Interviewer: What is the target?

Designer: A trafficking protein particle complex subunit from Hepatospora eriocheir, possibly just one domain. The site combines a partly hydrophobic helix, an adjoining strand and polar loops.

Interviewer: The target sequence is: MKSEIKEFYIVNESGNLIYSKTNKNLSKNDECILASSLTSLYEIAKEVLNSNNNSLFICMKENEISIYRTLTNLTFIFLAEGRVSENYFGKIYKKFSMCVLSNPFYNTNMTCDDFY

The starting antibody Fv is: VH: QVQLQESGPGLVKPSETLSLTCTVSGGASVGDPNYWGWIRQPPGKGLEWIGSINQNGYADYNPSLKSRVTISVDTSKNQFSLKMNSMTAADTAVYYCAREMGHELFGLTIFLPLAFDYWGQGTLVTVSS VL: QSALTQPPSVSGAPGQRVAISCTGSSANIGPSHDVHWYQQLPRTAPKLLIYGNSNRPSGVPDRFSGSQSGTSASLVITGLQPEDEADYFCQSFDSDLDALVFGTGTKVTVL

Computed backbone of the complex, before any changes:
């Protein structure tokens, strides 16, 4: 069964939020704080658990956060009712990659946003 | 201590449906954030992951089996279950239920892939031909 | 044509060192997926022995160690004991199969 994505964030290699899509009415500053906190949690958890994985999942009562780190140090963050699979992430990453090829300013102003 | 116990029929006729239940006890709840899995092992052979389910009923399935497998969770009975349709002799195996290992950090349950730390003792299911 | 390949058997005398290889590909053991190991004693359920390539759960003796390099992983047992006679399986996630996968299994015999 495929999880419906409720929130999606992309954080670039410098730690800046470059894309967000959410059903919540959060300010841009609050989105940046959330994404930065989750990115930091990912880094701390990998260090504490001594893991090579480029993914981390946080299971909560009603939702699950799925975090994927690319080899280029981009961080993709998903909130859904279940785990976002690696295969599904791969499809989203392909669309992101095509957006990068068409937009030299993606790192500061994302212009392509139909990832799912 | 977390304990898992499989229950269900040991014999299934070809083309019929297998139904197995895993009862969780020892202080653990299937309603708490976690993943619960089914894994099988044909006699004298290796292990095959069938699928896993979370407390909200979101299941992941092995794509090779997905078309005939349904996993469900019943929080009121502290159980999760496996239904597998169209059984054949190739499905004869010991069926295990298991819990995915989580890590407690900062009050959160964190998963860094998909090991299983608690297993039931297994139940042999034979498909007669 | 299994996703994770292990030698069918290895053996050693008590006190010796044995190593079990788990050979995969960039789709499973590669740079993004940890490897886990299970011990299965005769007629029992698998028991988690090593998780996250090299971490031992509580209660697992330090004579068991795991490592990962490239697309392969290794489980090493030092100071081999008679009770270590069992089947050993590696496990990872396979991106091409979109599934958890287990290795072909290795029977360890204590001579």
């Amino acid at each position: 069964m495929k999880s419906e994505i409720k929130e999606f964030y992309i954080v670039n290699e410098s730690g800046n939020l470059i894309y967000s899509k959410t059903n919540k009415n959060l300010s841009k500053n609050d989105e940046c704080i959330l994404a930065s906190s989750l990115t930091s949690l990912y880094e701390i958890a990998k260090e504490v658990l001594n893991s090579n994985n480029n993914s981390l999942f946080i299971c909560m009562k009603e939702n699950e956060i799925s975090i994927y780190r690319t080899l280029t140090n981009l961080t993709f963050i998903f909130l859904a009712e279940g785990r976002v699979s690696e295969n599904y992430f791969g499809k989203i990453y392909k669309k992101f990659s095509m957006c990068v090829l068409s937009n030299p300013f993606y790192n500061t102003n994302m212009t392509c946003d139909d990832f799912y | 201590q977390v304990q898992l116990q499989e229950s269900g029929p040991g014999l299934v006729k070809p083309s019929e449906t297998l139904s197995l239940t895993c009862t969780v006890s020892g202080g653990a709840s299937v309603g708490d954030p976690n993943y619960w899995g089914w894994i099988r092992q044909p006699p004298g052979k290796g292990l095959e992951w069938i699928g896993s389910i979370n407390q909200n009923g979101y299941a992941d399935y092995n794509p090779s089996l997905k078309s005939r497998v349904t996993i469900s969770v019943d929080t009121s009975k502290n159980q999760f279950s496996l239904k597998m349709n169209s059984m054949t002799a190739a499905d004869t195996a010991v069926y295990y239920c298991a819990r995915e290992m989580g890590h407690e950090l900062f009050g959160l349950t964190i998963f860094l892939p998909l090991a299983f730390d608690y297993w039931g003792q297994g139940t042999l299911v034979t498909v007669s031909s | 044509q299994s996703a994770l390949t292990q030698p069918p058997s290895v053996s050693g005398a008590p006190g010796q060192r044995v190593a079990i290889s788990c050979t995969g590909s960039s789709a499973n053991i590669g740079p993004s997926h940890d490897v886990h190991w299970y011990q299965q004693l005769p007629r029992t359920a698998p028991k988690l022995l090593i998780y996250g390539n090299s971490n031992r759960p509580s209660g697992v003796p330090d004579r068991f160690s795991g490592s990962q390099s490239g697309t392969s992983a290794s489980l090493v047992i030092t100071g081999l004991q008679p009770e270590d006679e069992a089947d050993y399986f590696c496990q990872s996630f396979d991106s091409d199969l979109d599934a958890l996968v287990f290795g072909t299994g290795t029977k360890v015999t204590v001579l």

How should we read the results?

Designer: All structures and outcomes are computed, not measured. Numbering is sequential along each chain. H: and L: mark the antibody's heavy and light chains; unprefixed residues are the target's. The best design so far, initially the start, is the reference.

Interviewer: What do L:Ser32Thr and L:His33Lys do in CDR-L1?

Designer: They are predicted to be neutral, so the reference stays. Threonine rests against Asn54 as serine does. Lysine turns a hydrogen bond with Glu86 into a salt bridge, without evident benefit.

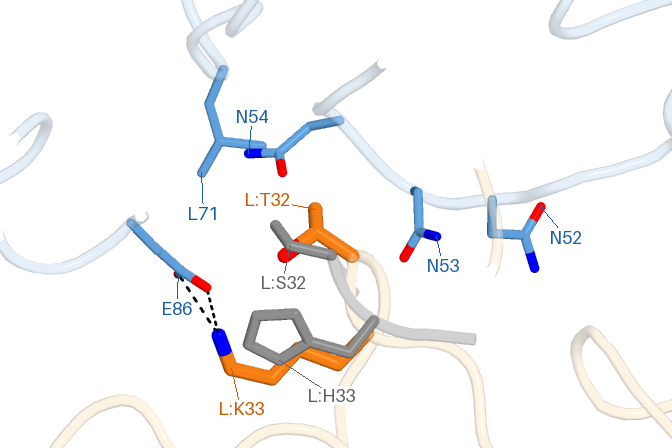
L:Ser32Thr and L:His33Lys near Asn54 and Glu86, with old side chains gray, new ones orange and target residues blue. In every panel, a dashed line is a polar contact in that particular model; the discussion ignores those that don't recur across predictions.

Interviewer: And H:Ile110Val with H:Pro113His, in CDR-H3?

Designer: This pair is expected to help and becomes the reference. Valine keeps the Leu56 contact. Proline only grazes Asn53, whereas histidine hydrogen-bonds to Leu49's backbone and lies against Ser51. L:Asn55 also gains bonds to Asn50. Histidine plausibly contributes, though neither replacement is tested alone.

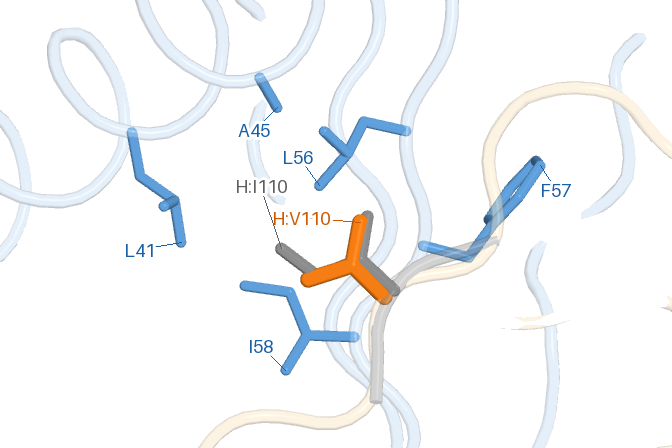
H:Ile110Val near Leu56, Phe57 and Ile58.

Interviewer: What about H:Glu100Asn and H:Leu108Gly, in the same loop?

Designer: That design scores far below the reference. Uncharged asparagine loses the salt bridge to Arg83, and glycine has no side chain to cover Ile58. Either loss could matter.

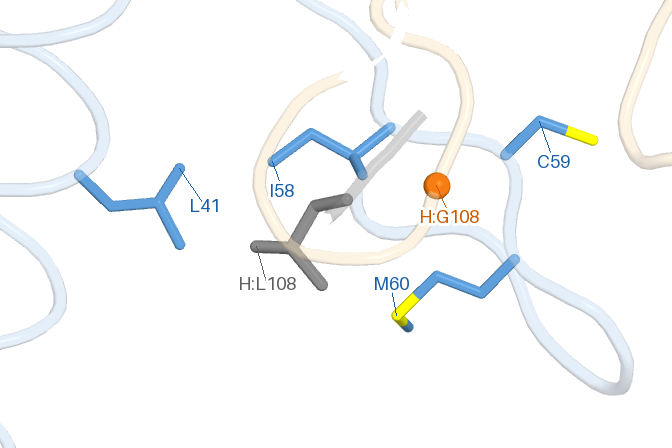
H:Leu108Gly near Ile58 and Cys59.

Interviewer: Suppose we make H:Pro33Trp in CDR-H1 and L:Gly52Leu in CDR-L2?

Designer: They are predicted to be strongly deleterious. Tryptophan adds Lys61 to proline's contacts with Cys59 and Met60, and leucine reaches Leu49. But H:His113 loses its hold on Leu49 and Ser51, suggesting that the extra bulk displaces it.

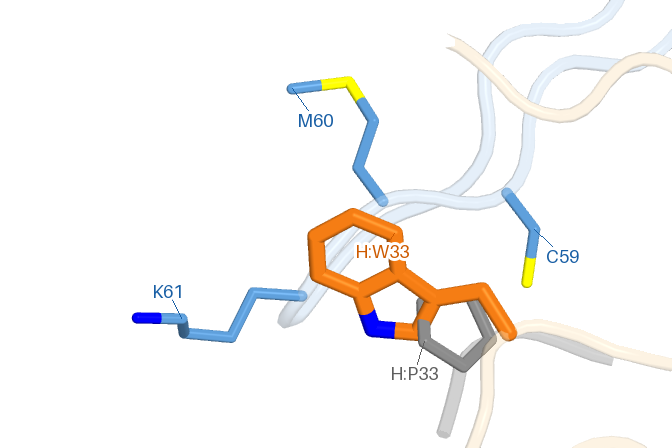
H:Pro33Trp near Cys59, Met60 and Lys61.

Interviewer: How do H:His103Leu and H:His113Leu in CDR-H3 fare with L:His33Tyr?

Designer: The trial is predicted to bind worse. Both leucines touch Leu49, and tyrosine preserves the Glu86 bond. However, H:Leu113 cannot make histidine's side-chain hydrogen bond, and CDR-L2 loses its bonds to Asn50. This end of the helix seems to need polar partners.

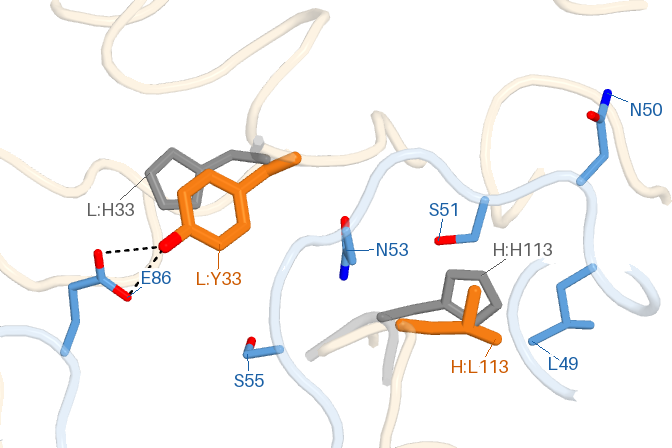
L:His33Tyr and H:His113Leu with Glu86, Leu49 and Ser51.

Interviewer: What happens with H:Leu114Gln in CDR-H3 and L:Asp34Met in CDR-L1?

Designer: They are expected to hurt badly. Glutamine gives up leucine's hydrophobic contact with Phe57. Methionine lies against Asn52 and Asn53, but loses aspartate's hydrogen bonds to those two and Ser51. Each probably mismatches the chemistry it faces.

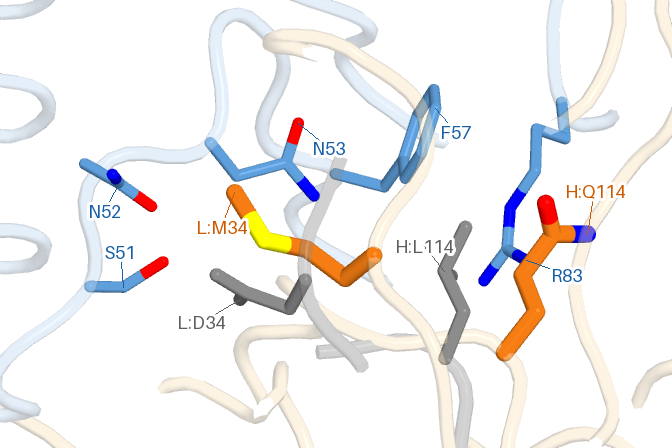
L:Asp34Met and H:Leu114Gln with Ser51, Asn52, Asn53 and Phe57.

Interviewer: And H:Gly31Leu, H:Asn54Leu and H:Leu112Phe, one in each heavy-chain CDR?

Designer: Together they score below the reference. H:Leu31, like glycine, makes no lasting contact. Phenylalanine leaves Leu49 but adds neighbours including Tyr42 and Lys46. H:Leu54 presses a nonpolar group against charged Glu64, which asparagine only brushes, and nearby bonds to Lys61 and Glu81 disappear. Those changes may outweigh the broader packing.

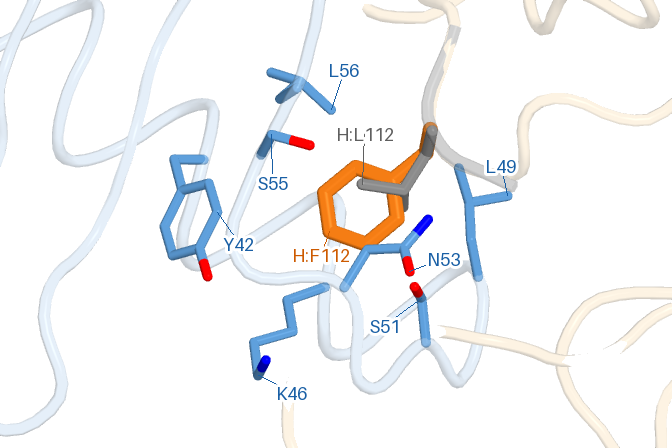
H:Leu112Phe near Tyr42, Lys46, Leu49 and Leu56.

Interviewer: What about H:Leu105Val and H:Val110Ile in CDR-H3, with L:Gly52Leu?

Designer: The combination is predicted to be harmful. The shorter valine loses Ala45, while isoleucine keeps Leu56. L:Leu52 again reaches Leu49, and H:Leu112 again loses Ser51. Crowding is possible, but the light-chain replacement is never isolated.

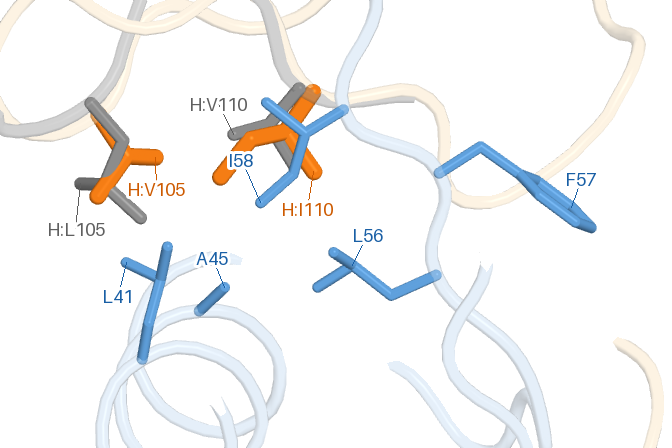
H:Val110Ile and H:Leu105Val with Leu41, Ala45 and Leu56.

Interviewer: How about H:Tyr58Phe and H:Ala59Val in CDR-H2?

Designer: These are predicted to be harmless, without improving on the reference. Lacking the hydroxyl, phenylalanine loses the Glu81 bond, but keeps Gly82 and adds Met1, Ser3 and Arg83. Valine loses alanine's backbone bond to Met1. The new packing may offset both losses.

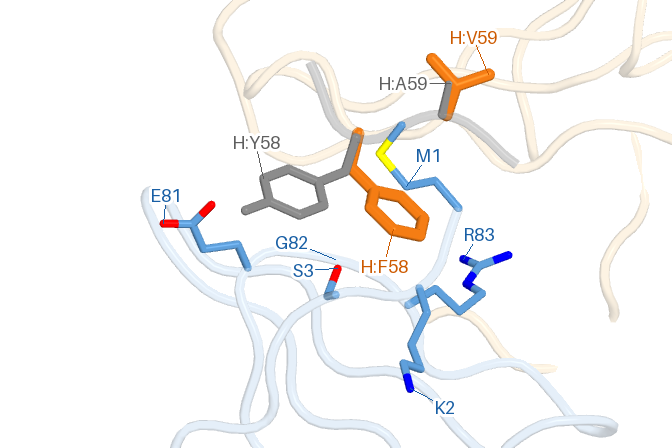
H:Tyr58Phe and H:Ala59Val near Met1, Glu81 and Gly82.

Interviewer: What comes of H:Gly57Pro in CDR-H2 with L:Asp34Ala?

Designer: Predicted binding is worse. Alanine retains only the backbone bond to Asn53, again suggesting that aspartate's side chain matters. Neither glycine nor proline touches the target steadily, but proline restricts the backbone, and its neighbours change bonding partners.

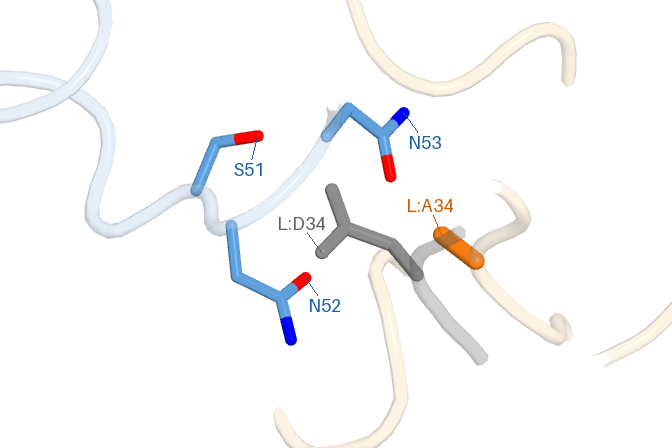
L:Asp34Ala near Ser51, Asn52 and Asn53.

Interviewer: And H:Gly31Ser, H:Tyr61Gly and H:Phe106Ile, across the heavy-chain CDRs?

Designer: They are expected to hurt. Isoleucine reaches only Leu41, whereas phenylalanine's ring also covers Ile44, a plausible cost. Serine merely brushes Lys61, and H:61 has no stable contact either way. Light-chain bonds to Glu86 and Asn50 also vanish.

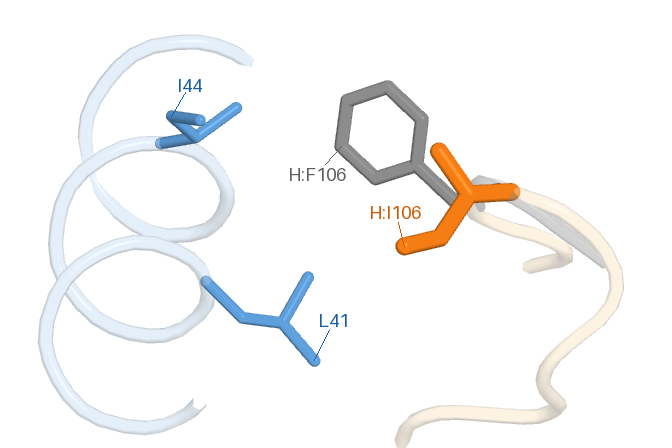
H:Phe106Ile near Leu41 and Ile44.

Interviewer: What do H:Tyr35Phe in CDR-H1 and H:Asn54Arg in CDR-H2 do?

Designer: They score about level with the reference, which stays. Phenylalanine still contacts Glu64 and Arg83 but loses tyrosine's hydrogen bonds to them. Arginine gains a Glu64 salt bridge and bonds to the backbones of Met60, Asn63 and Glu81, perhaps compensating.

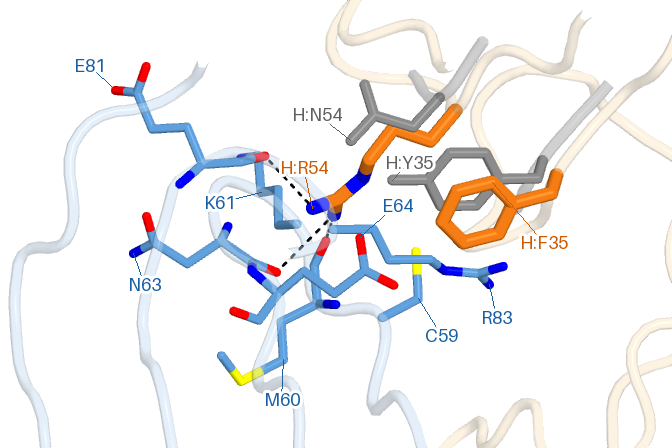
H:Asn54Arg and H:Tyr35Phe near Met60, Glu64 and Arg83.

Interviewer: What about H:Gln55His in CDR-H2, H:Val110Ile, and L:Leu100Phe in CDR-L3?

Designer: This set is predicted to be beneficial and becomes the reference. Histidine keeps glutamine's bonds to the Met60 and Lys61 backbones and adds ring packing against Lys61. Isoleucine still meets Leu56, H:Phe111 regains packing with Phe57, and H:His113 adds a backbone bond to Asn53. L:100 has no steady contact before or after, so contacts cannot explain any part it plays.

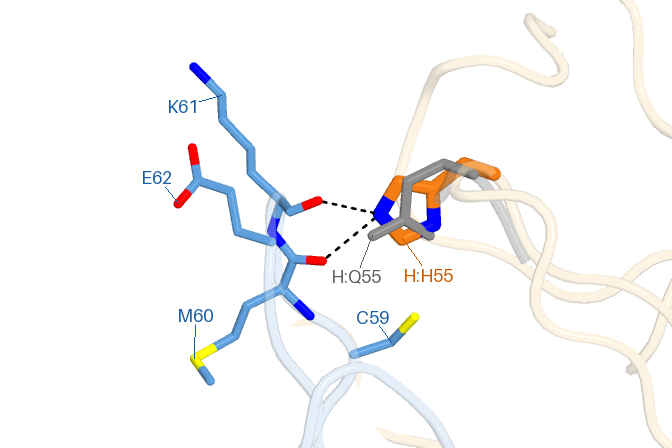
H:Gln55His near Met60 and Lys61.

Interviewer: And H:Phe106Val and H:Ile110Leu, with L:Asp98Leu in CDR-L3?

Designer: That design is predicted to bind far worse. Valine loses both Leu41 and Ile44, H:Leu110 shifts from Leu56 to Ile58, and L:Leu98 touches Asn87 as aspartate does. H:His103 and H:Leu105 also lose their helix contacts, suggesting that CDR-H3 loosens its grip.

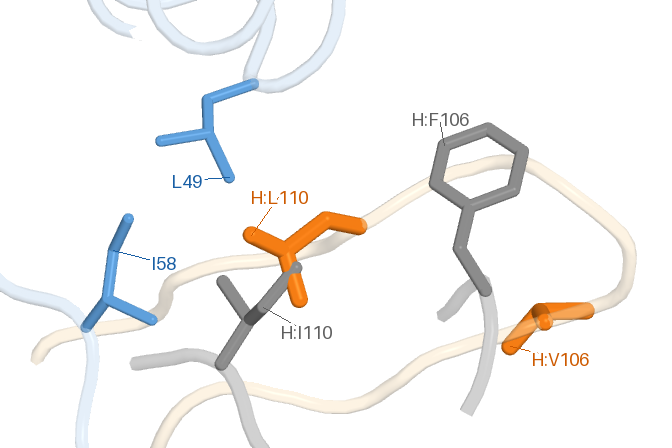
H:Ile110Leu and H:Phe106Val with Leu49 and Ile58, the old binder overlaid on the new pose.

Interviewer: Which design is best overall?

Designer: The one carrying H:Gln55His, H:Pro113His and L:Leu100Phe, with H:Ile110 restored. It scores far above the start, and its interface is confidently predicted.

Its sequence is: VH: QVQLQESGPGLVKPSETLSLTCTVSGGASVGDPNYWGWIRQPPGKGLEWIGSINHNGYADYNPSLKSRVTISVDTSKNQFSLKMNSMTAADTAVYYCAREMGHELFGLTIFLHLAFDYWGQGTLVTVSS VL: QSALTQPPSVSGAPGQRVAISCTGSSANIGPSHDVHWYQQLPRTAPKLLIYGNSNRPSGVPDRFSGSQSGTSASLVITGLQPEDEADYFCQSFDSDLDAFVFGTGTKVTVL

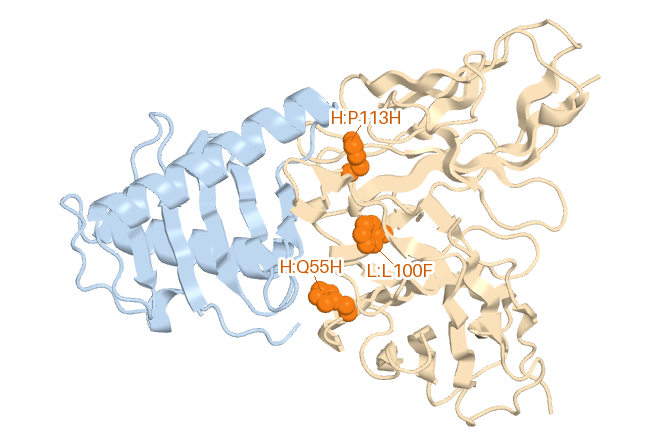
The final complex, target pale blue and binder pale orange, with side chains differing from the start as orange spheres.

Interviewer: What does this target want from a binder?

Designer: The predictions favor a largely hydrophobic CDR-H3 with polar support. H:Leu105 and H:Phe106 cover the helix, while H:Leu108, isoleucine or valine at H:110, H:Leu112 and H:Leu114 meet the strand. H:Thr109 and H:Phe111 pair with its backbone.

Around that core, they favor acidic H:Glu100 opposite Arg83, L:Asp34 bonding to the Ser51 loop, and histidines at H:55 and H:113 that both pack and hydrogen-bond. Glu64 and Glu86 appear to accept different polar partners.

Because replacements come in groups, individual roles remain inferences. Still, the predictions argue against shrinking the hydrophobic anchors, removing those polar partners, or adding bulk at H:33 and L:52 merely to gain contacts.